User: The target is an endonuclease/exonuclease/phosphatase family protein from Flavobacteriales.

Target sequence: MKLATLNINWANKSKSKNHCLKIEKFLNAQDFHFLILTEAINLDLPNFPFKYLSEQIPENIRYENLNYPEYLKGEKAYRTIIYSKFPSVKKHHVIDGKTSLAQEFETEIGNIIIYTTIIGT

Starting binder: MKRYRLIVNKRDEDGNKIRLEVEIYKDDEGRIVVIFQDESENQPPVFELDIEGGKLRLKLIKGDKEELEITIPPDGSSQEVV

Folding the sequences together gives this model.
Amino acid sequence: MKLATLNINWANKSKSKNHCLKIEKFLNAQDFHFLILTEAINLDLPNFPFKYLSEQIPENIRYENLNYPEYLKGEKAYRTIIYSKFPSVKKHHVIDGKTSLAQEFETEIGNIIIYTTIIGT
Amino acid sequence: MKRYRLIVNKRDEDGNKIRLEVEIYKDDEGRIVVIFQDESENQPPVFELDIEGGKLRLKLIKGDKEELEITIPPDGSSQEVV
Repeated sequence: MKLATLNINWANKSKSKNHCLKIEKFLNAQDFHFLILTEAINLDLPNFPFKYLSEQIPENIRYENLNYPEYLKGEKAYRTIIYSKFPSVKKHHVIDGKTSLAQEFETEIGNIIIYTTIIGT
Repeated sequence: MKRYRLIVNKRDEDGNKIRLEVEIYKDDEGRIVVIFQDESENQPPVFELDIEGGKLRLKLIKGDKEELEITIPPDGSSQEVV
């Protein structure tokens, strides 16, 4: 059972206009059961039939906060996303749904609860 | 399964802070709980966690290269990568 995590820094398009495609190509070549993204936009990850999202970051905050790049304008952005091979069987309570996500999954090795959070941004 | 805690606390080649805390344990109902907490300042390397045969492996992957592999002991010790 393989879990992977990656902070994608909003697909940092300022480094390369193809950076989002490079991230997708890398991740689509991997064999993960669960993928946790932080500082995330939606990616095209066809190997994961299920996706669970933290609360969307409000558009106005993205324009007012210097830590959010201008190319994120018009994108749906989330502090964390869980991509999964398995459907969630239970959503667990989190204190702050904007920064955190908790989902329970049934797997071949038993039930797994994934808590993910990001601190600072 | 005992409680495992891993703390990655280092800087990358560009001086960016990489801080990841992973905790893994079984709850009273026998469910595997994985807690991931990202405190990195920038885009950190990929962290891969593999739960296999009572072992816990953490890999640090940058691009196509594995930069670090840690096998976490089954006795639930905490480790910090510098």

All structures and binding outcomes here are predictions, untested by experiment.

Which way, if any, does D50N/I61V move binding?

Model: Neither way, by prediction. Binder N50 rests against target K2 as the aspartate does, so its charge seems dispensable. Binder V61 gives up only a faint contact with target F26. The starting binder remains the reference for comparison.

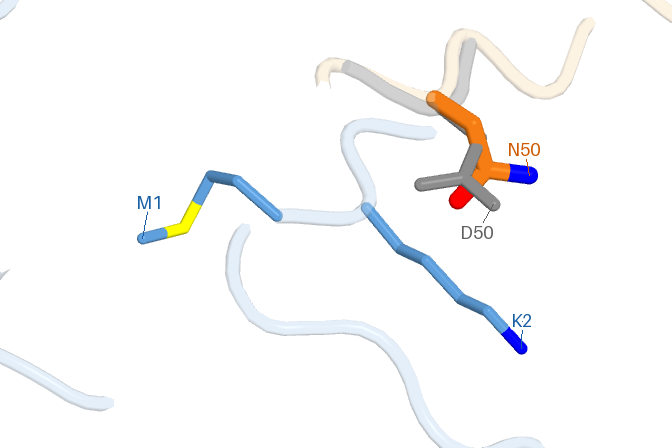
D50N beside target M1 and K2, with the old side chain gray, the new one orange and target residues blue. These views use one predicted model apiece and draw its polar contacts as dashes; some don't hold up in repeat predictions, and the text doesn't count them.

User: Does D38N disrupt association with the target?

Model: No, predicted association improves. This binder strand residue trades its backbone pairing with target T117 for packing and a hydrogen bond at target T5, while still bonding to target T38. Shedding a negative charge, which is costly to bury, may be what helps. D38N joins the reference.

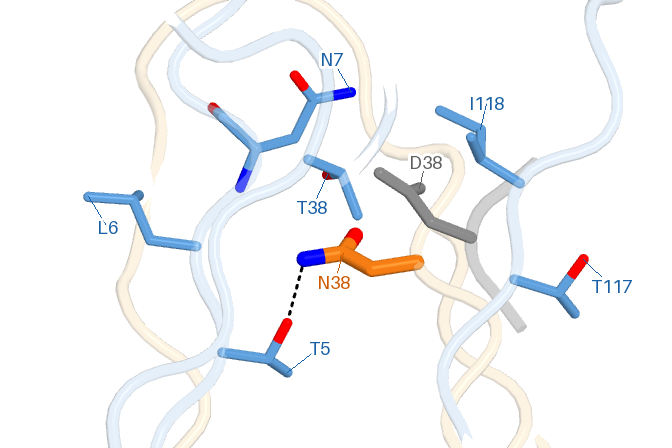
D38N among target T5, T38 and T117.

User: Does binding survive Q43P/P45I intact?

Model: Yes, it is predicted to hold. Proline in the binder's loop loses glutamine's contact with target I8 and hydrogen bond to target H19, apparently at little cost. Binder position 45 only grazes the target either way. The reference stands.

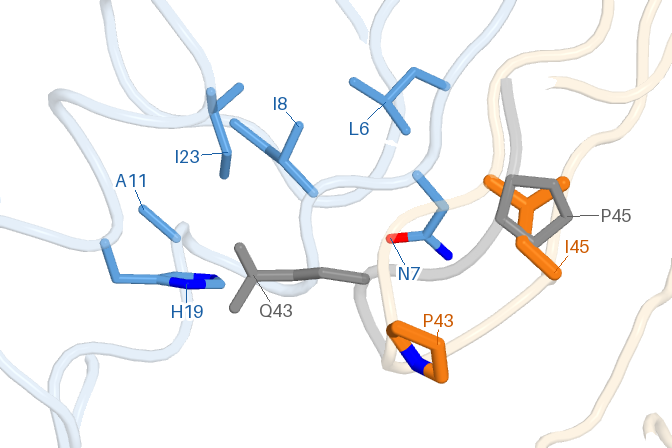
Q43P/P45I near target L6, I8 and H19.

User: For P44D/P45I, what is the direction of any change?

Model: Upward: modelled binding improves. Binder P44 merely brushes target L6 and N7, whereas D44 forms a salt bridge from the loop to target K15. Binder I45 stays marginal. The charge pair is a plausible cause, though the substitutions come together. Both enter the reference.

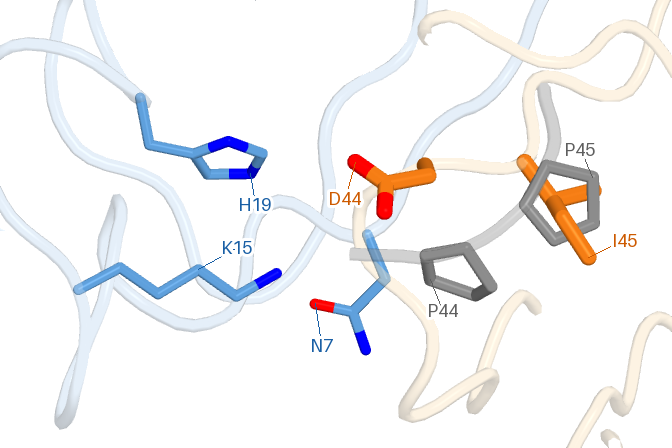
P44D/P45I near target N7, K15 and H19.

User: Does Q43V interfere with association?

Model: No, computed association is unaffected. Valine loses the hydrogen bond to the backbone of target I8 but adds packing against target N7, K13 and H19, perhaps an even trade. It is not kept.

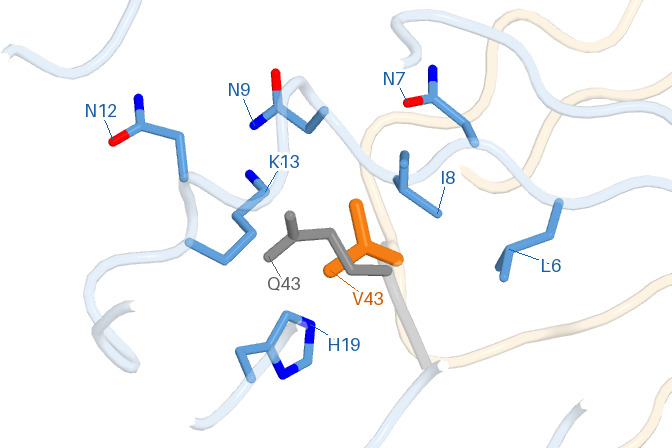
Q43V among target I8, N9, K13 and H19.

User: Is binding preserved with E39S?

Model: Yes, in the prediction. The binder's loop glutamate lies against target I118, which the shorter serine hardly reaches. That contact seems to contribute little, and the reference is unchanged.

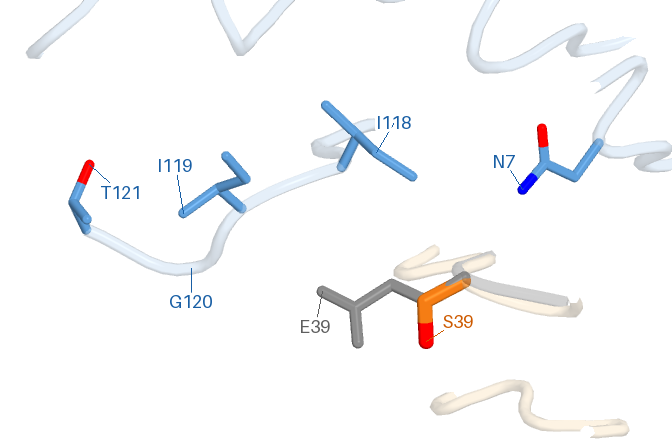
E39S beside target N7 and I118.

User: How does binding respond to S40K/V46F?

Model: It is predicted to deteriorate. Binder position 40 leaves target N7 for target I118, I119 and G120, while binder N38 loses its packing on target T5 and its bond to target T38. Binder F46 adds target A4 to valine's contacts. Either the rearranged loop or the bulkier ring could be responsible, and neither is retained.

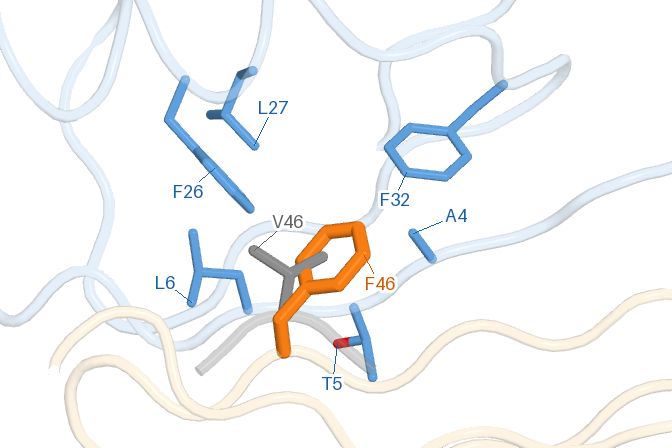
V46F among target A4, L6, F26 and F32.

User: Does R31L/F47M disrupt association?

Model: Yes, predicted association is far weaker, and the binder shifts on the target. Leucine cannot make arginine's salt bridge to target E104, and neighboring binder I32 loses its backbone bond to target N111. Binder M47 keeps phenylalanine's contacts with target T5. Disturbed strand pairing may explain the drop, but neither substitution can be singled out. The reference stays.

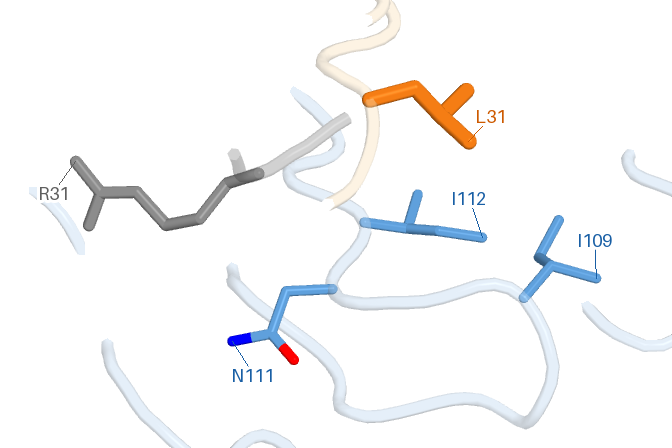
R31L near target I109, N111 and I112, with the old binder laid onto the new pose.

User: Does binding come through I32S intact?

Model: Yes, it is expected to. Serine loses contact with target I109 but still touches target I112 and keeps the backbone bonds to target N111 and I113. Strand pairing may matter more here than a hydrophobic side chain. The reference keeps I32.

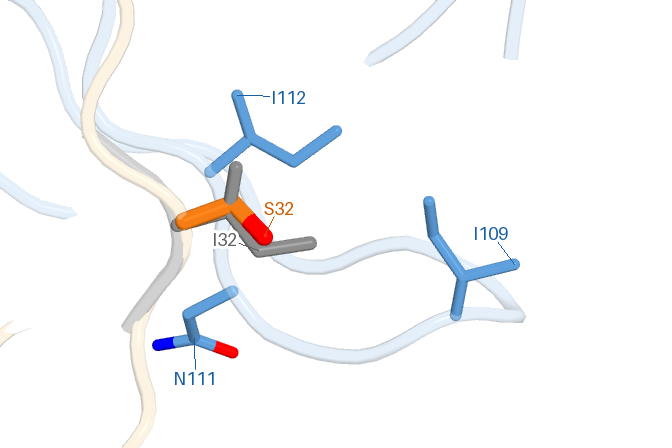
I32S beside target I109, N111 and I112.

User: Does V34I move binding up or down?

Model: Neither, as modelled. The extra methyl group reaches target I112, while contact with target L3 and backbone pairing with target I113 and Y115 persist. The added packing brings no clear benefit, so valine stays.

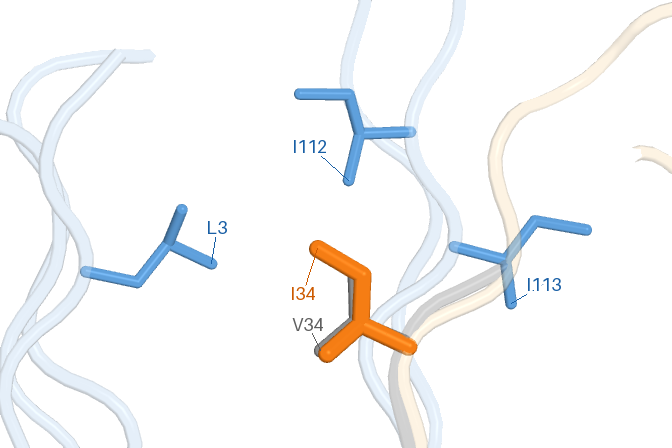
V34I near target L3, I112 and I113.

User: Does N38F disturb association?

Model: No, predicted association is about the same. The ring lies along target T5, L6 and N7 without asparagine's hydrogen bond to T5. This fits the idea that being uncharged matters more here than making that bond. The reference retains N38.

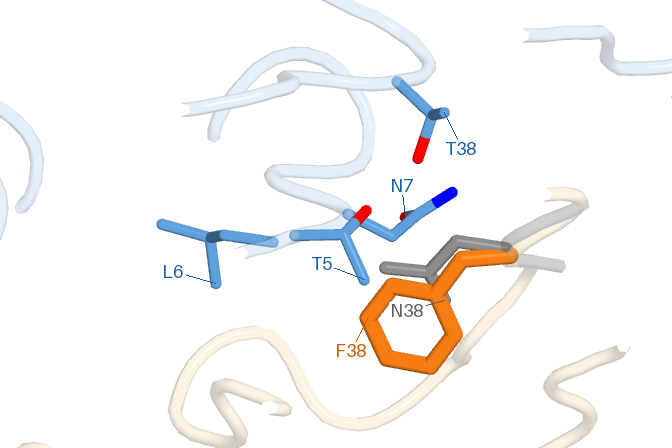
N38F among target T5, L6, N7 and T38.

User: Does binding survive D27E/E39Y?

Model: Yes, intact by prediction. Binder position 27 loses only a glancing contact with target I113, and tyrosine takes over glutamate's place against target I118. Neither substitution is carried forward.

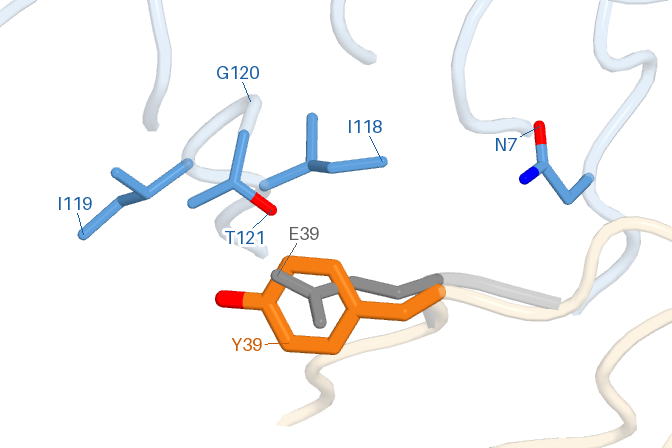
E39Y beside target I118 and I119.

User: What direction does binding take with I45P/I61F?

Model: Computed binding stays level. Binder F61 leaves target L6 and lies against K22, I23 and F26 on a target helix. Restoring binder P45 leaves that position marginal, which hints that D44 drives the earlier gain. The reference is unchanged.

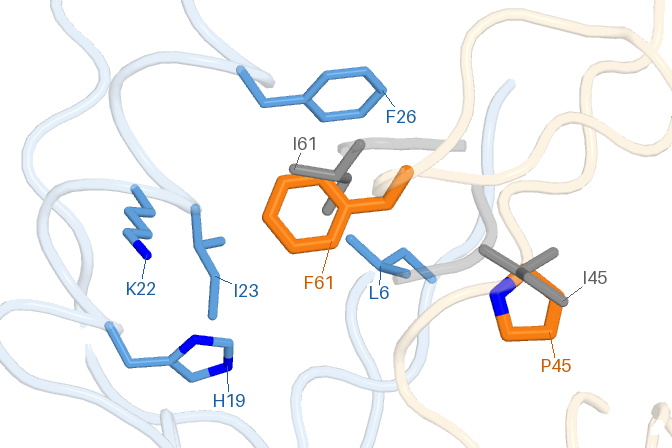
I45P/I61F near target L6, K22, I23 and F26.

User: Does E39Y alone disrupt association?

Model: No, modelled association is unaffected. Tyrosine keeps the contact with target I118, and also touches target I119 and hydrogen bonds to its backbone. These additions yield no evident advantage, so the reference keeps E39.

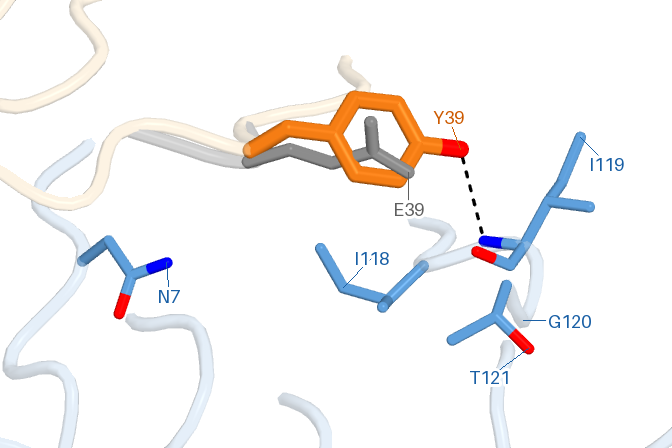
E39Y near target I118, I119 and G120.

User: Does binding remain intact with F36L/G54L?

Model: Yes, and it is predicted to improve. Binder L36 lets go of target T5 but keeps its packing on target L3 and I36 and its backbone bonds to target Y115 and T117. Binder L49 and I51 gain packing against target L3 and M1, respectively. Binder position 54 has no lasting target contact before or after. The smaller residue at 36 may let the strands settle, or L54 may act through the binder's fold. This design becomes the reference.

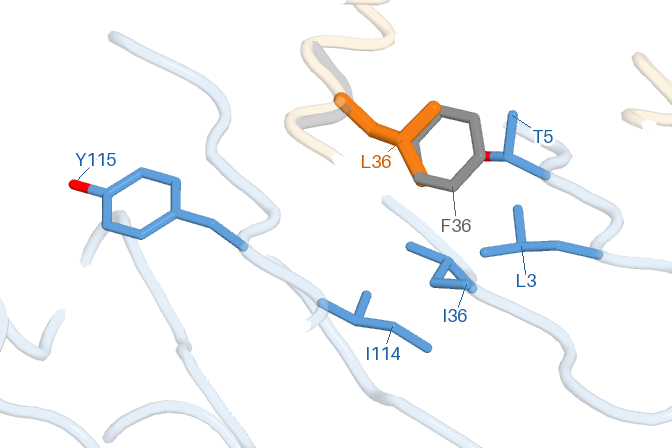
F36L among target L3, T5 and I36.

User: Which way does binding go with L36V/Q43P?

Model: No change is predicted. Binder V36 exchanges target L3 for T5 while holding target I36 and the strand pairing. Binder P43 loses the hydrogen bond to target I8 but lies against it and target K15. Neither is adopted.

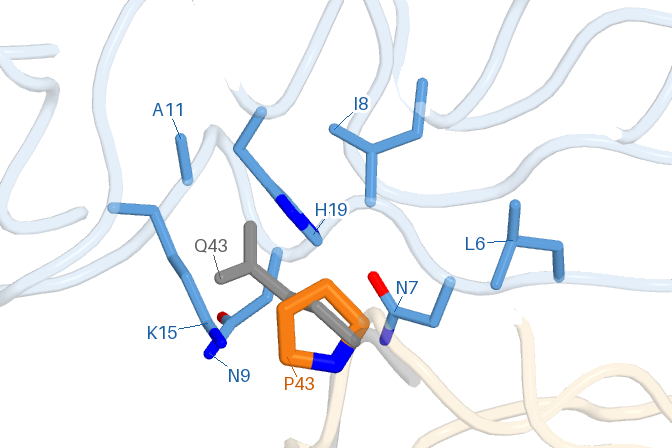
Q43P near target I8, N9 and K15.

User: Is association disrupted by R31P/L49V?

Model: No, it is expected to be unaffected. Proline loses the salt bridge to target E104, but also removes a positive charge near target K90. Binder V49 keeps its backbone bond to target L3 without leucine's packing. Losing that salt bridge therefore seems insufficient to explain R31L/F47M. The reference stands.

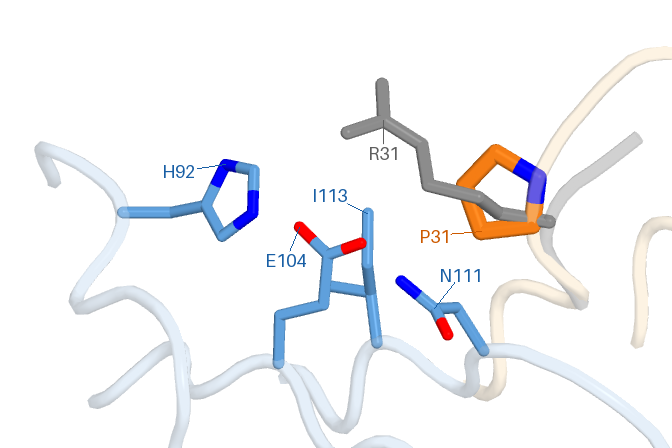
R31P beside target E104, N111 and I113.

User: Does binding hold with Q43S/L60G?

Model: Yes, as computed. Serine replaces glutamine's hydrogen bond to target I8 with bonds to target K15 and H19, again suggesting an adaptable loop site. Binder position 60 only skims target F26 in both designs. Neither substitution is kept.

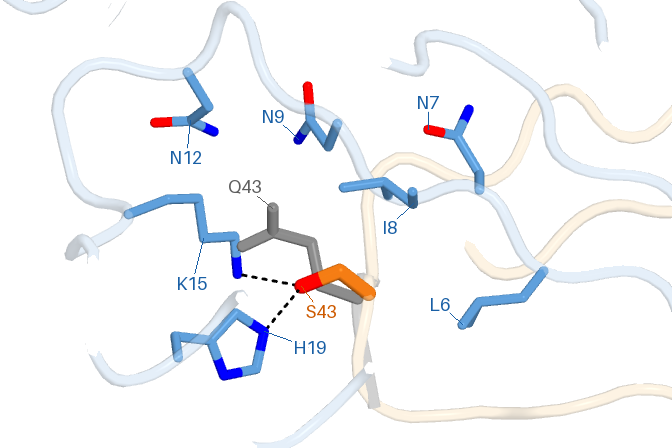
Q43S among target I8, K15 and H19.

User: For V34Y/E39M, what is the direction of any change?

Model: Downward: predicted binding deteriorates. Binder Y34 keeps its backbone pairing and reaches target I112, while binder I32 loses its packing on target I109 and I112. Binder M39 makes only faint contact around target I118. Since position 39 tolerates serine and tyrosine, crowding by Y34 is the likelier cause, though it is not isolated. The reference stays.

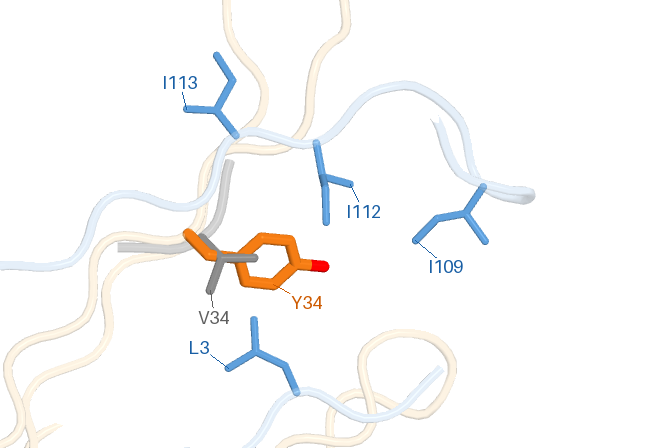
V34Y near target L3, I109 and I112.

User: Which design is best overall, and what does this target want from a binder?

Model: The best carries F36L/D38N/P44D/P45I/G54L. It has a confidently modelled interface and far better predicted binding than the start.

Its sequence: MKRYRLIVNKRDEDGNKIRLEVEIYKDDEGRIVVILQNESENQDIVFELDIEGLKLRLKLIKGDKEELEITIPPDGSSQEVV

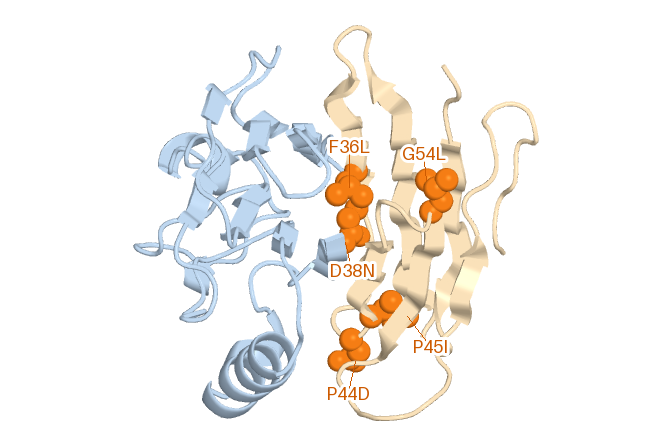
The whole final complex, with the target pale blue, the binder pale orange and side chains that differ from the start as orange spheres.

The predictions favor a binder that pairs backbone to backbone with two target strands. Binder positions 32, 34 and 36 run along target N111 to T117, and binder positions 47, 49 and 51 along target T5 to M1.

On that frame, they favor modest hydrophobic side chains: valine or isoleucine at binder 34, leucine or valine at binder 36, and valine at binder 46 against target L6 and F26. Binder 38 does better uncharged, as asparagine or phenylalanine. Aspartate at binder 44 accompanies a gain, although its salt bridge to target K15 is not among the final design's contacts. Binder loop positions 39 and 43 accept varied chemistry, and extra contacts there bring no clear reward.

The predictions argue against changes that shift the strand pairing, as R31L/F47M does. They also suggest avoiding aromatic bulk at binder 34 and 46, with the caveat that each appears only alongside another substitution.